# Designing a minibinder for a Planctopirus protein domain

An arginine on one of the target's strands is the landmark of this site, and the starting binder reaches it from two helices. The target is a gamma-butyrobetaine hydroxylase-like N-terminal domain-containing protein from Planctopirus, and the sequence may cover just one domain.

Target sequence: MPTDAPEIIRAHRETGLFELKWPGESELFVRFFDVRCGCSCAVCVDEFTGELLLDPAKIPAEIAPAGLDLVGQYAIRIRWNDGHNTGLYTWERLQQLAHADR

Starting binder, 76 residues: HSERRRRIARLRADLDRFSREPRFFQRNAPELLNRMLNYMVRVDELEDYRALSDDELDDMERIFEEMREVEERAQQ

A model of the two together, with the target as the first chain:
């Protein structure tokens, strides 16, 4: 069963953080940088091997979302200010990224 | 000048309010939610709102008016 949308979704441009909250959980803050590096599209991750193709060192320090597109009821596509716009994030994936230690 | 500032203050409050109901709007008015989210990623601090055009302020106000209408219909 796919995870539903969060109870709270905000982008805080000055601090570079998404603010997210799912029911029954504490509020989560995750860096734009970490969400961008967690992109699983075919440009960022090899379709066959799962190898990370994205180089985190090349992600701009000022990375931020420039747009969002809802995809069904299960995901969003984030359009990034570095021009990357193929990244689809299920709500479950976004939640996993928000929980991950770095 | 003071009217534009009041409009921005109301829009900030509305954005904060409606960013706390994405689950409801995803189910009941997903296209309206999508329009709101695209402003949400562009504006955070007061200076971001000051950079918006009058047409964009009008658009945001219409979005939030429509969101209130959706909530009112759902409360029947």

The structures and binding effects below are a model's predictions, presumably reasonable but not measured.

Binder helix 1 runs past target residues 4 to 10 and reaches Gln73, while helix 2 faces target residues 9 to 14 and 65 to 70. Every mutation is in the binder. Each variant is built on the running best, initially the starting design, and its mutations are carried forward only if it does better.

## 1. Positions 23, 30 and 33

What happens when Arg23 goes to Met, Pro30 to Glu and Leu33 to Ala?

Result: Computed binding goes down sharply, and the binder has no reliable placement. In the starting design, Arg23 forms a salt bridge with target Asp4 and a hydrogen bond to the Ala5 backbone, which methionine's side chain cannot replace. Leu33 rests against target Leu70, which Pro30 only grazes. Losing charge and hydrophobic cover could both matter.

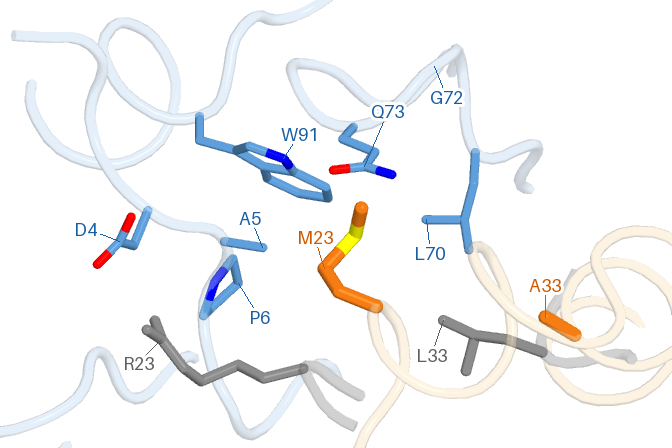
Arg23 to Met and Leu33 to Ala near target Asp4, Ala5 and Leu70, with old side chains gray, new ones orange and target residues blue. Dashes in these pictures mark polar contacts in a single prediction; only those that persist from model to model count as bonds in the text.

## 2. Positions 19 and 42

How does the binder respond to Ser19 to Trp with Arg42 to Asp?

Result: The modelled interface deteriorates severely, leaving the pose uncertain. Ser19 makes a backbone-to-backbone hydrogen bond with target Ile9 and lies against Arg10, so tryptophan may be too bulky for this close approach. The charge reversal at 42, which only brushes target Arg13, cannot be judged separately.

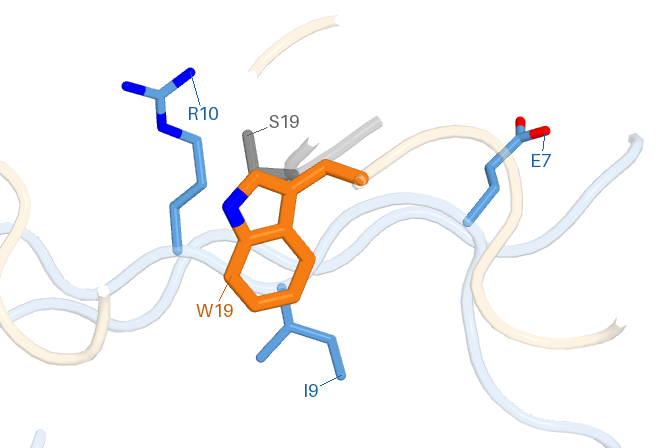
Ser19 to Trp beside target Glu7, Ile9 and Arg10.

## 3. Positions 33, 40 and 45

What follows from Leu33 to Met, Met40 to Lys and Glu45 to Ile?

Result: The set is expected to reduce affinity greatly, and no trustworthy pose emerges. Met40 covers target Ile9, Arg10 and Ala11, where lysine would bring a positive charge beside an arginine. That may outweigh any relief from removing Glu45 near target Glu14, though the change against Leu70 at position 33 could also contribute.

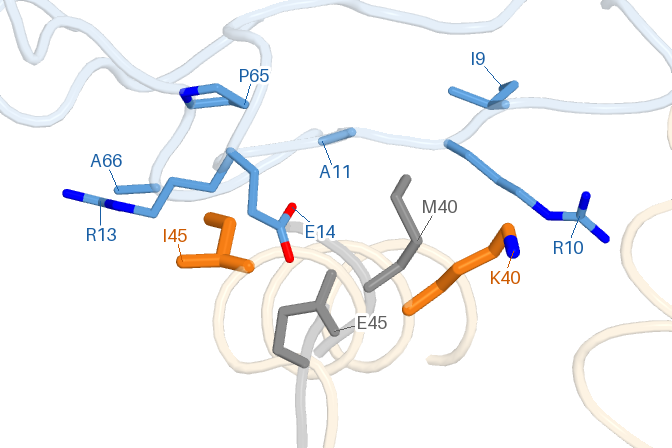
Met40 to Lys and Glu45 to Ile near target Ile9, Arg10, Ala11 and Glu14.

## 4. Position 26

What does shortening Gln26 to Asn do?

Result: Computed binding goes up, and this variant becomes the running best. Like glutamine, Asn26 touches target Gln73 and hydrogen-bonds to its backbone, but now the binder's own backbone also bonds to Gln73. Binder Asn34 gains a bond to the target's Leu68 backbone. The shorter side chain probably lets the binder settle closer to the Gln73 loop.

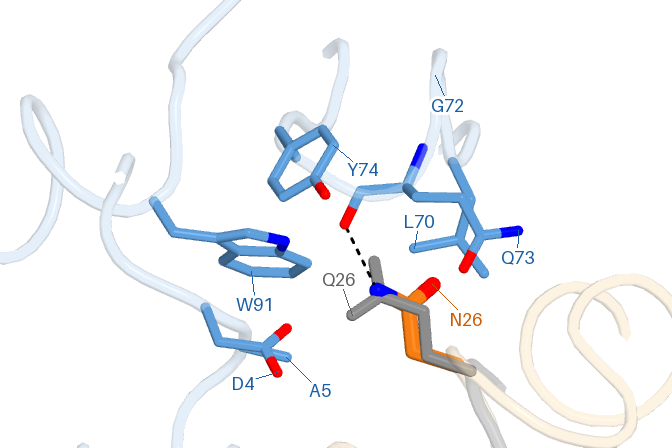
Gln26 to Asn among target Ala5, Gln73 and Trp91.

## 5. Positions 21 and 44

Where do Glu21 to Asp and Asp44 to Met lead?

Result: The modelled interface deteriorates. Met44 spreads over target Ala11, His12, Arg13, Phe32 and Pro65 but gives up aspartate's hydrogen bonds to the Arg13 and Glu14 backbone. Position 21 still just skims target Glu7, while binder Ser19 and Arg23 lose their bonds to target Ile9 and Ala5. The wider contact apparently fails to repay the lost hydrogen bonds.

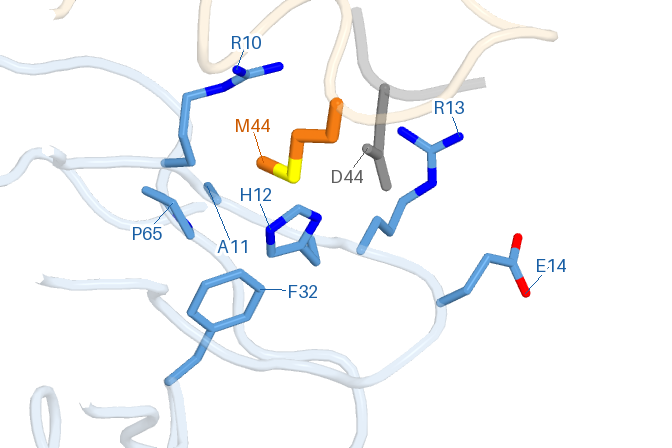
Asp44 to Met near target His12, Arg13, Phe32 and Pro65.

## 6. Positions 27 and 38

What is the effect of Arg27 to Ser plus Asn38 to Ile?

Result: Computed binding drops steeply. Isoleucine cannot reproduce Asn38's hydrogen bonds to target Arg79 and the Leu68 backbone, and binder Asn34 loses its Leu68 bond too. Position 27 makes only glancing contact with target Asp4 and Gln73 either way, but serine removes a positive charge near that aspartate. Either mutation could be responsible.

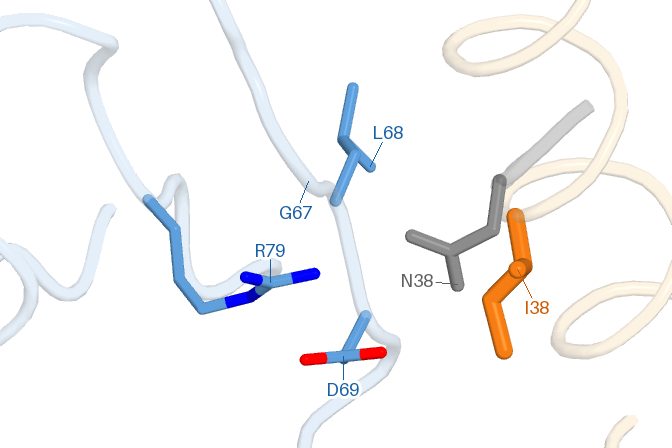
Asn38 to Ile beside target Leu68, Asp69 and Arg79.

## 7. Positions 34, 40 and 44

How do Asn34 to Ile, Met40 to Phe and Asp44 to Glu fare together?

Result: The modelled interface deteriorates so far that the binder cannot be placed with confidence. Isoleucine lacks the amide with which Asn34 bonds to the target's Leu68 and Leu70 backbone. A rigid ring at 40, against target Arg10 and Ala11, and a longer acid at 44, beside His12 and Arg13, may also fit poorly.

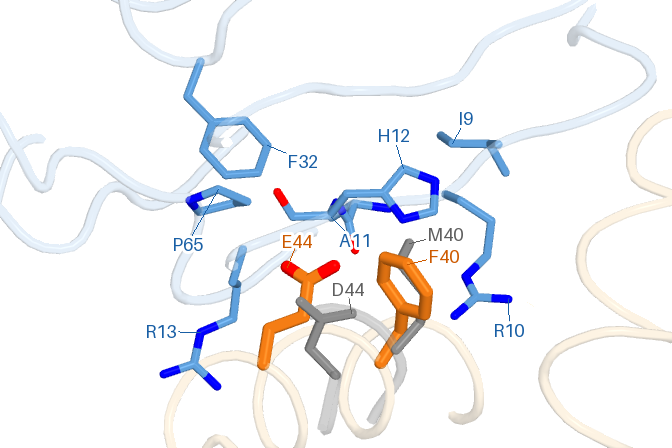
Asp44 to Glu and Met40 to Phe near target Arg10, Ala11 and Arg13, with the variant laid onto the earlier design's pose.

## 8. Positions 22 and 45

What comes of Pro22 to Ala and Glu45 to Val?

Result: This pair is expected to enhance affinity greatly and gives the new running best. Pro22 lies against target Glu7, Ile8 and Ile9 but has no backbone NH to donate. Ala22 keeps the Ile9 contact, and both it and binder Glu21 now make backbone-to-backbone hydrogen bonds with Glu7. Val45 touches target Glu14 without the old charge repulsion. Both changes plausibly help, in unknown proportions.

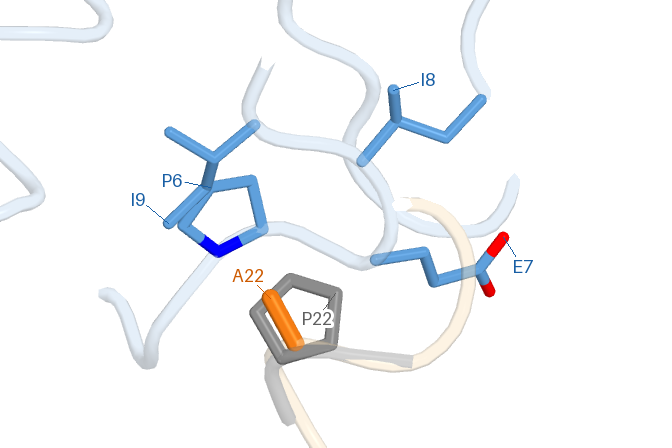
Pro22 to Ala along target Pro6, Glu7, Ile8 and Ile9.

## 9. Positions 21, 34 and 42

What happens with Glu21 to Met, Asn34 to Gln and Arg42 to Leu?

Result: The modelled interface improves, and all three mutations enter the running best. Met21 keeps the backbone bond to target Glu7 while removing a nearby negative charge. Gln34 preserves the bonds to the target's Leu68 and Leu70 backbone, and Leu42 drops its predecessor's backbone bond to Arg13.

Binder Asp44 gains a salt bridge with target Arg10, and Val45 gains contact with Ala11 and a backbone bond to Arg13, although binder Asn38 loses both hydrogen bonds. Helix 2 seems to reseat, and no single mutation can take the credit.

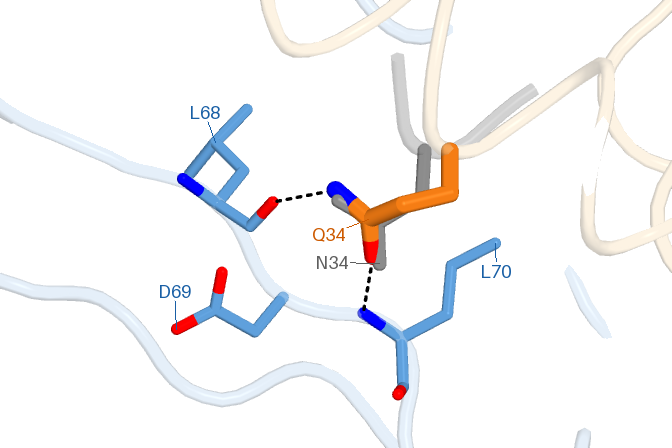
Asn34 to Gln beside target Leu68, Asp69 and Leu70.

## 10. Positions 21, 42 and 45

How does the design take Met21 to Asn, Leu42 to Ile and Val45 to Pro?

Result: Computed binding goes down. Asn21 retains the bond to target Glu7, and Ile42 hardly reaches Arg13. Proline is the likeliest cause: it can distort a helix, and Val45's backbone bond to target Arg13 disappears along with its contacts with Ala11 and Pro65. The salt bridge from binder Asp44 to target Arg10 also breaks.

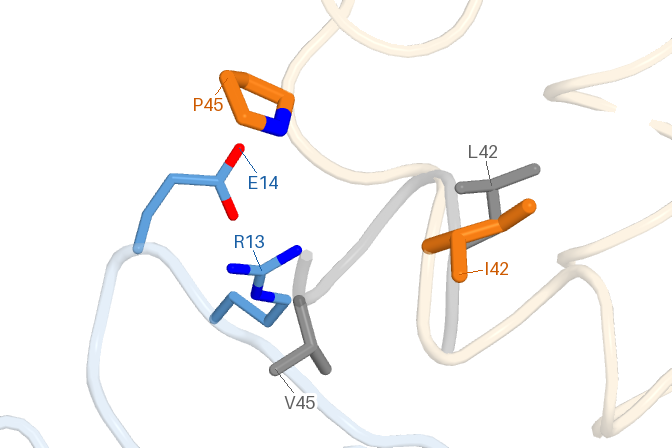
Val45 to Pro and Leu42 to Ile near target Arg13 and Glu14, with the old binder laid onto the new pose.

## 11. Position 26

What changes when Asn26 goes to Ser?

Result: Computed binding holds about level, so Asn26 stays. Serine keeps the bond from the binder's backbone to target Gln73 but loses the side-chain hydrogen bond and the packing against Ala5 and Gln73. Those extra contacts appear dispensable when the residue is small and uncharged.

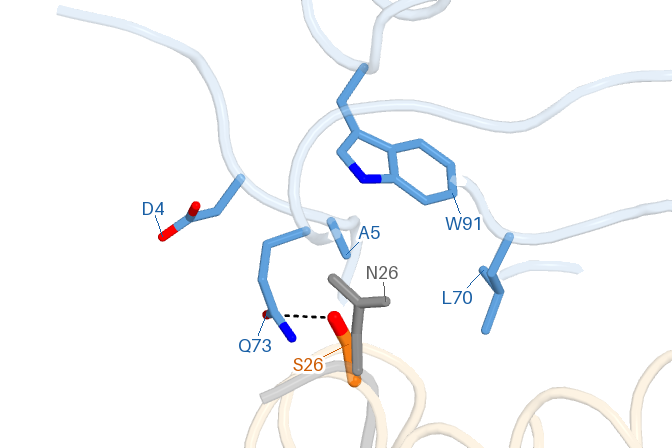
Asn26 to Ser near target Ala5 and Gln73.

## 12. Positions 19, 26 and 37

What do Ser19 to Thr, Asn26 to Tyr and Leu37 to Val do in combination?

Result: They are expected to reduce affinity substantially. Thr19 keeps serine's contacts, and position 37 shifts from target Leu70 to Leu68. Tyr26 reaches target Leu70 and Trp91 and bonds to the backbone of Gly72, Gln73 and Tyr74, but its own backbone no longer bonds to Gln73. Binder Asp44 and Val45 lose their links to target Arg10 and Arg13. The large ring may be displacing the binder, though it is not tested alone.

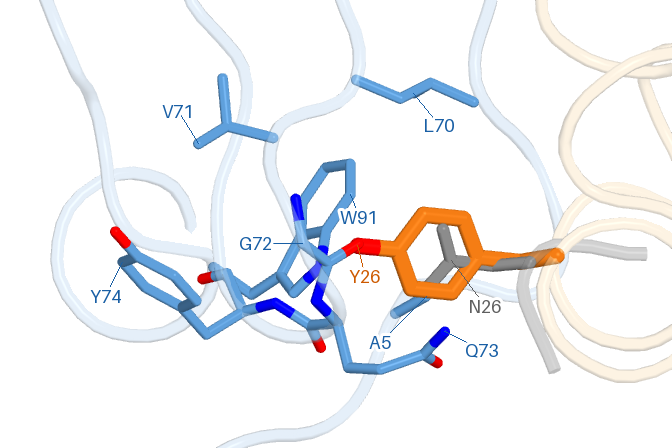
Asn26 to Tyr among target Leu70, Gly72, Gln73, Tyr74 and Trp91.

## 13. Positions 19 and 33

What is the outcome of Ser19 to Val with Leu33 to Arg?

Result: Computed binding falls heavily, with no dependable pose. Arginine puts a charge where Leu33 meets the hydrophobic target Leu70, and branched valine might crowd the backbone pairing with target Ile9. Neither explanation can be singled out.

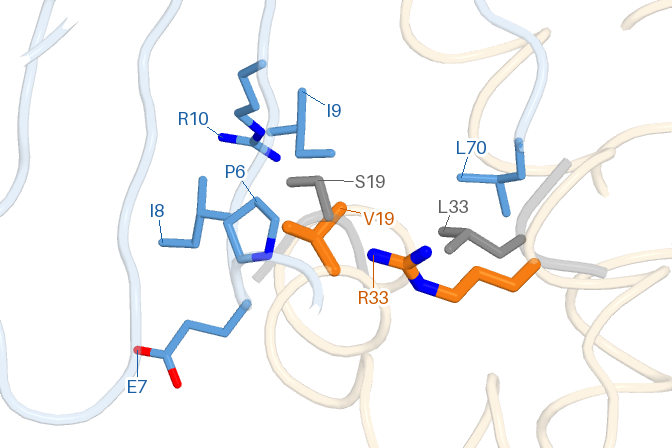
Ser19 to Val and Leu33 to Arg near target Ile9, Arg10 and Leu70.

## 14. Positions 16 and 21

What about Asp16 to Glu and Met21 to Lys?

Result: Expected affinity is essentially unchanged, and neither mutation is kept. Glu16 maintains the salt bridge with target Arg10, and Lys21 maintains the backbone bond with target Glu7. This suggests that either acid serves at 16, and that position 21 works mainly through its backbone.

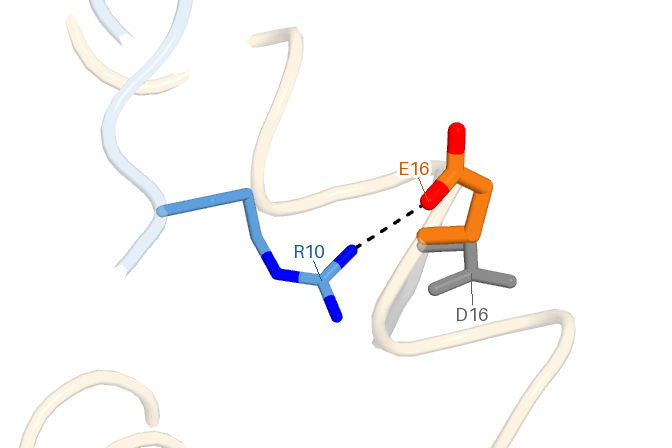
Asp16 to Glu beside target Arg10.

## 15. Position 46

How does Leu46 to Phe affect the interface?

Result: The modelled interface deteriorates. Leu46 touches target Ala66 and bonds through its backbone to Arg13, whereas Phe46 makes no lasting contact. Neighbouring binder Val45 also loses target Ala11 and Pro65. The ring probably does not fit where leucine sits, loosening this end of helix 2.

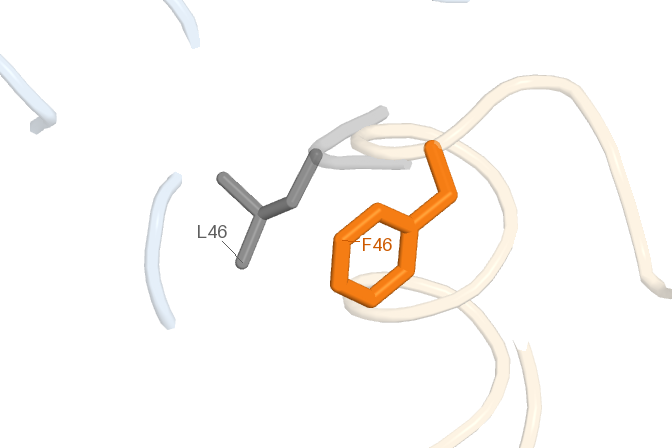
Leu46 to Phe, with the old binder laid onto the new pose and no target residue close enough to draw.

## 16. Positions 22, 34 and 45

What follows from Ala22 to Phe, Gln34 to Ser and Val45 to Asp?

Result: Computed binding goes far down. Phe22 keeps its bond to target Glu7 and reaches a hydrophobic patch including Ile8, Leu70 and Trp91, but binder Met21 loses its own Glu7 bond. Ser34 appears too short to bond to the target's Leu68 and Leu70 backbone, and Asp45 restores a negative charge near target Glu14. Any of the three could contribute.

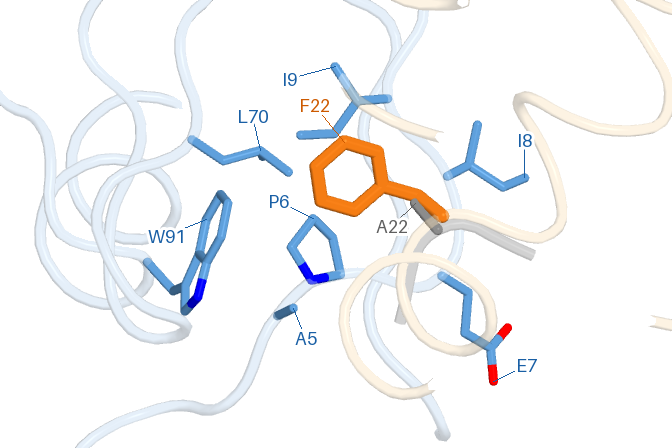
Ala22 to Phe among target Pro6, Ile8, Ile9, Leu70 and Trp91.

## 17. Position 26

On the present background, what does returning Asn26 to Gln do?

Result: The reversal is expected to reduce affinity. Gln26 still bonds to the target's Gln73 backbone and now touches Trp91, but the bond from the binder's backbone to Gln73 is gone. This mirrors variant 4 and supports the idea that a short side chain allows a closer approach.

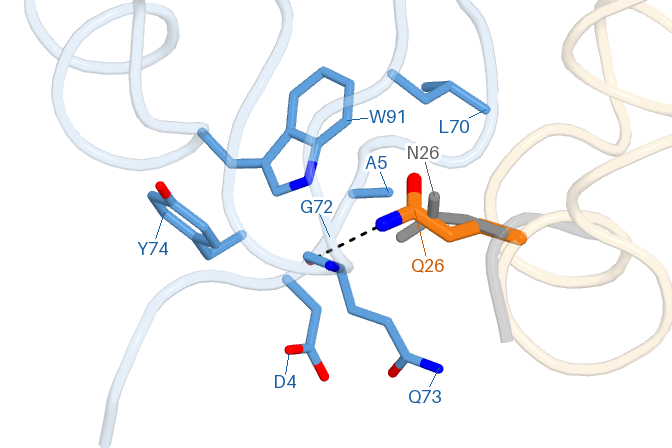
Asn26 to Gln near target Ala5, Gln73 and Trp91.

## 18. Position 20

What happens when Arg20 goes to Met?

Result: The modelled interface deteriorates markedly. Methionine preserves the contact with target Ile8 but cannot form arginine's salt bridge with target Glu19. Binder Ala22 also loses target Ile9, and Asp44 loses its salt bridge with Arg10. The positive charge seems to help position the whole binder.

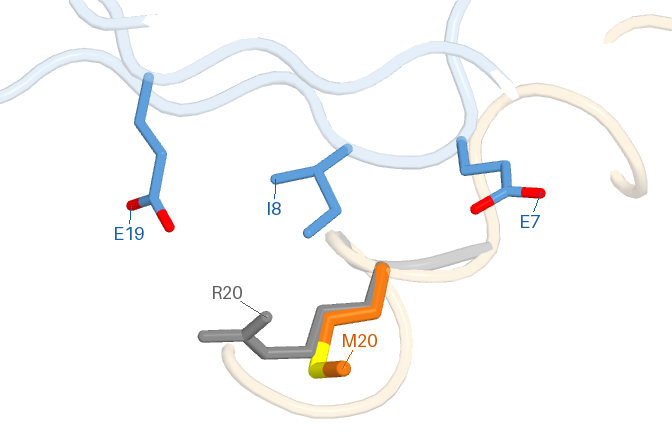
Arg20 to Met beside target Glu7, Ile8 and Glu19.

## 19. Position 26

What is the effect of changing Asn26 to Asp?

Result: Computed binding goes down sharply. Asp26 keeps the contacts with target Ala5 and Gln73 and the bond from its own backbone, but loses the side-chain bond to the Gln73 backbone. Serine loses that bond without penalty, so charge is the likelier cause. A carboxylate may be costly to shield from water here, especially near target Asp4.

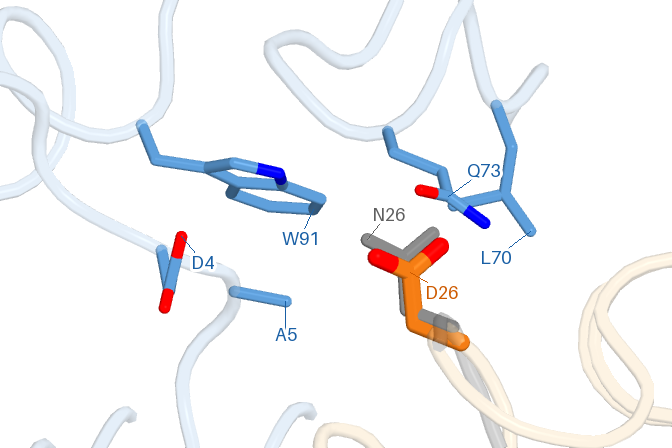
Asn26 to Asp near target Asp4, Ala5 and Gln73.

## The overall best design

Variant 9 is the overall best, with a confidently modelled interface and computed binding far above the start. It carries Glu21 to Met, Pro22 to Ala, Gln26 to Asn, Asn34 to Gln, Arg42 to Leu and Glu45 to Val.

Final binder: HSERRRRIARLRADLDRFSRMARFFNRNAPELLQRMLNYMVLVDVLEDYRALSDDELDDMERIFEEMREVEERAQQ

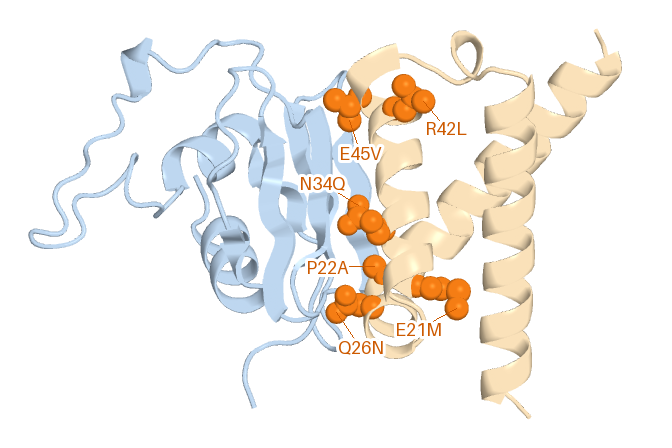
The whole final complex, with the target pale blue, the binder pale orange and side chains that differ from the start as orange spheres.

## What this target wants

On helix 1, the predictions favor backbone pairing, from binder Ser19 to target Ile9 and from positions 21 and 22 to Glu7, with alanine at 22. Single mutations support arginine at 20, facing target Glu19, and a short, uncharged polar residue, asparagine or serine, at 26 beside Gln73. In the final model, binder Arg23 and Arg27 lie by target Asp4, while acids at 16 and 44 flank Arg10.

On helix 2, the predictions favor an amide at 34 for the target's Leu68 and Leu70 backbone. Aliphatic side chains supply the packing: Leu33 and Leu37 against target Leu70, Met40 against Arg10, and Val41, Val45 and Leu46 around Ala11, Pro65, Ala66 and Leu68. The backbone at 45 and 46 also bonds to target Arg13.

The predictions argue most directly against aspartate or glutamine at 26, methionine at 20 and phenylalanine at 46. Variants with several mutations also suggest avoiding proline at 22 or 45, acids at 45, and larger residues at 19. Bulky side chains that reach more of the target repeatedly coincide with lost hydrogen bonds, so the predictions favor preserving the close backbone fit.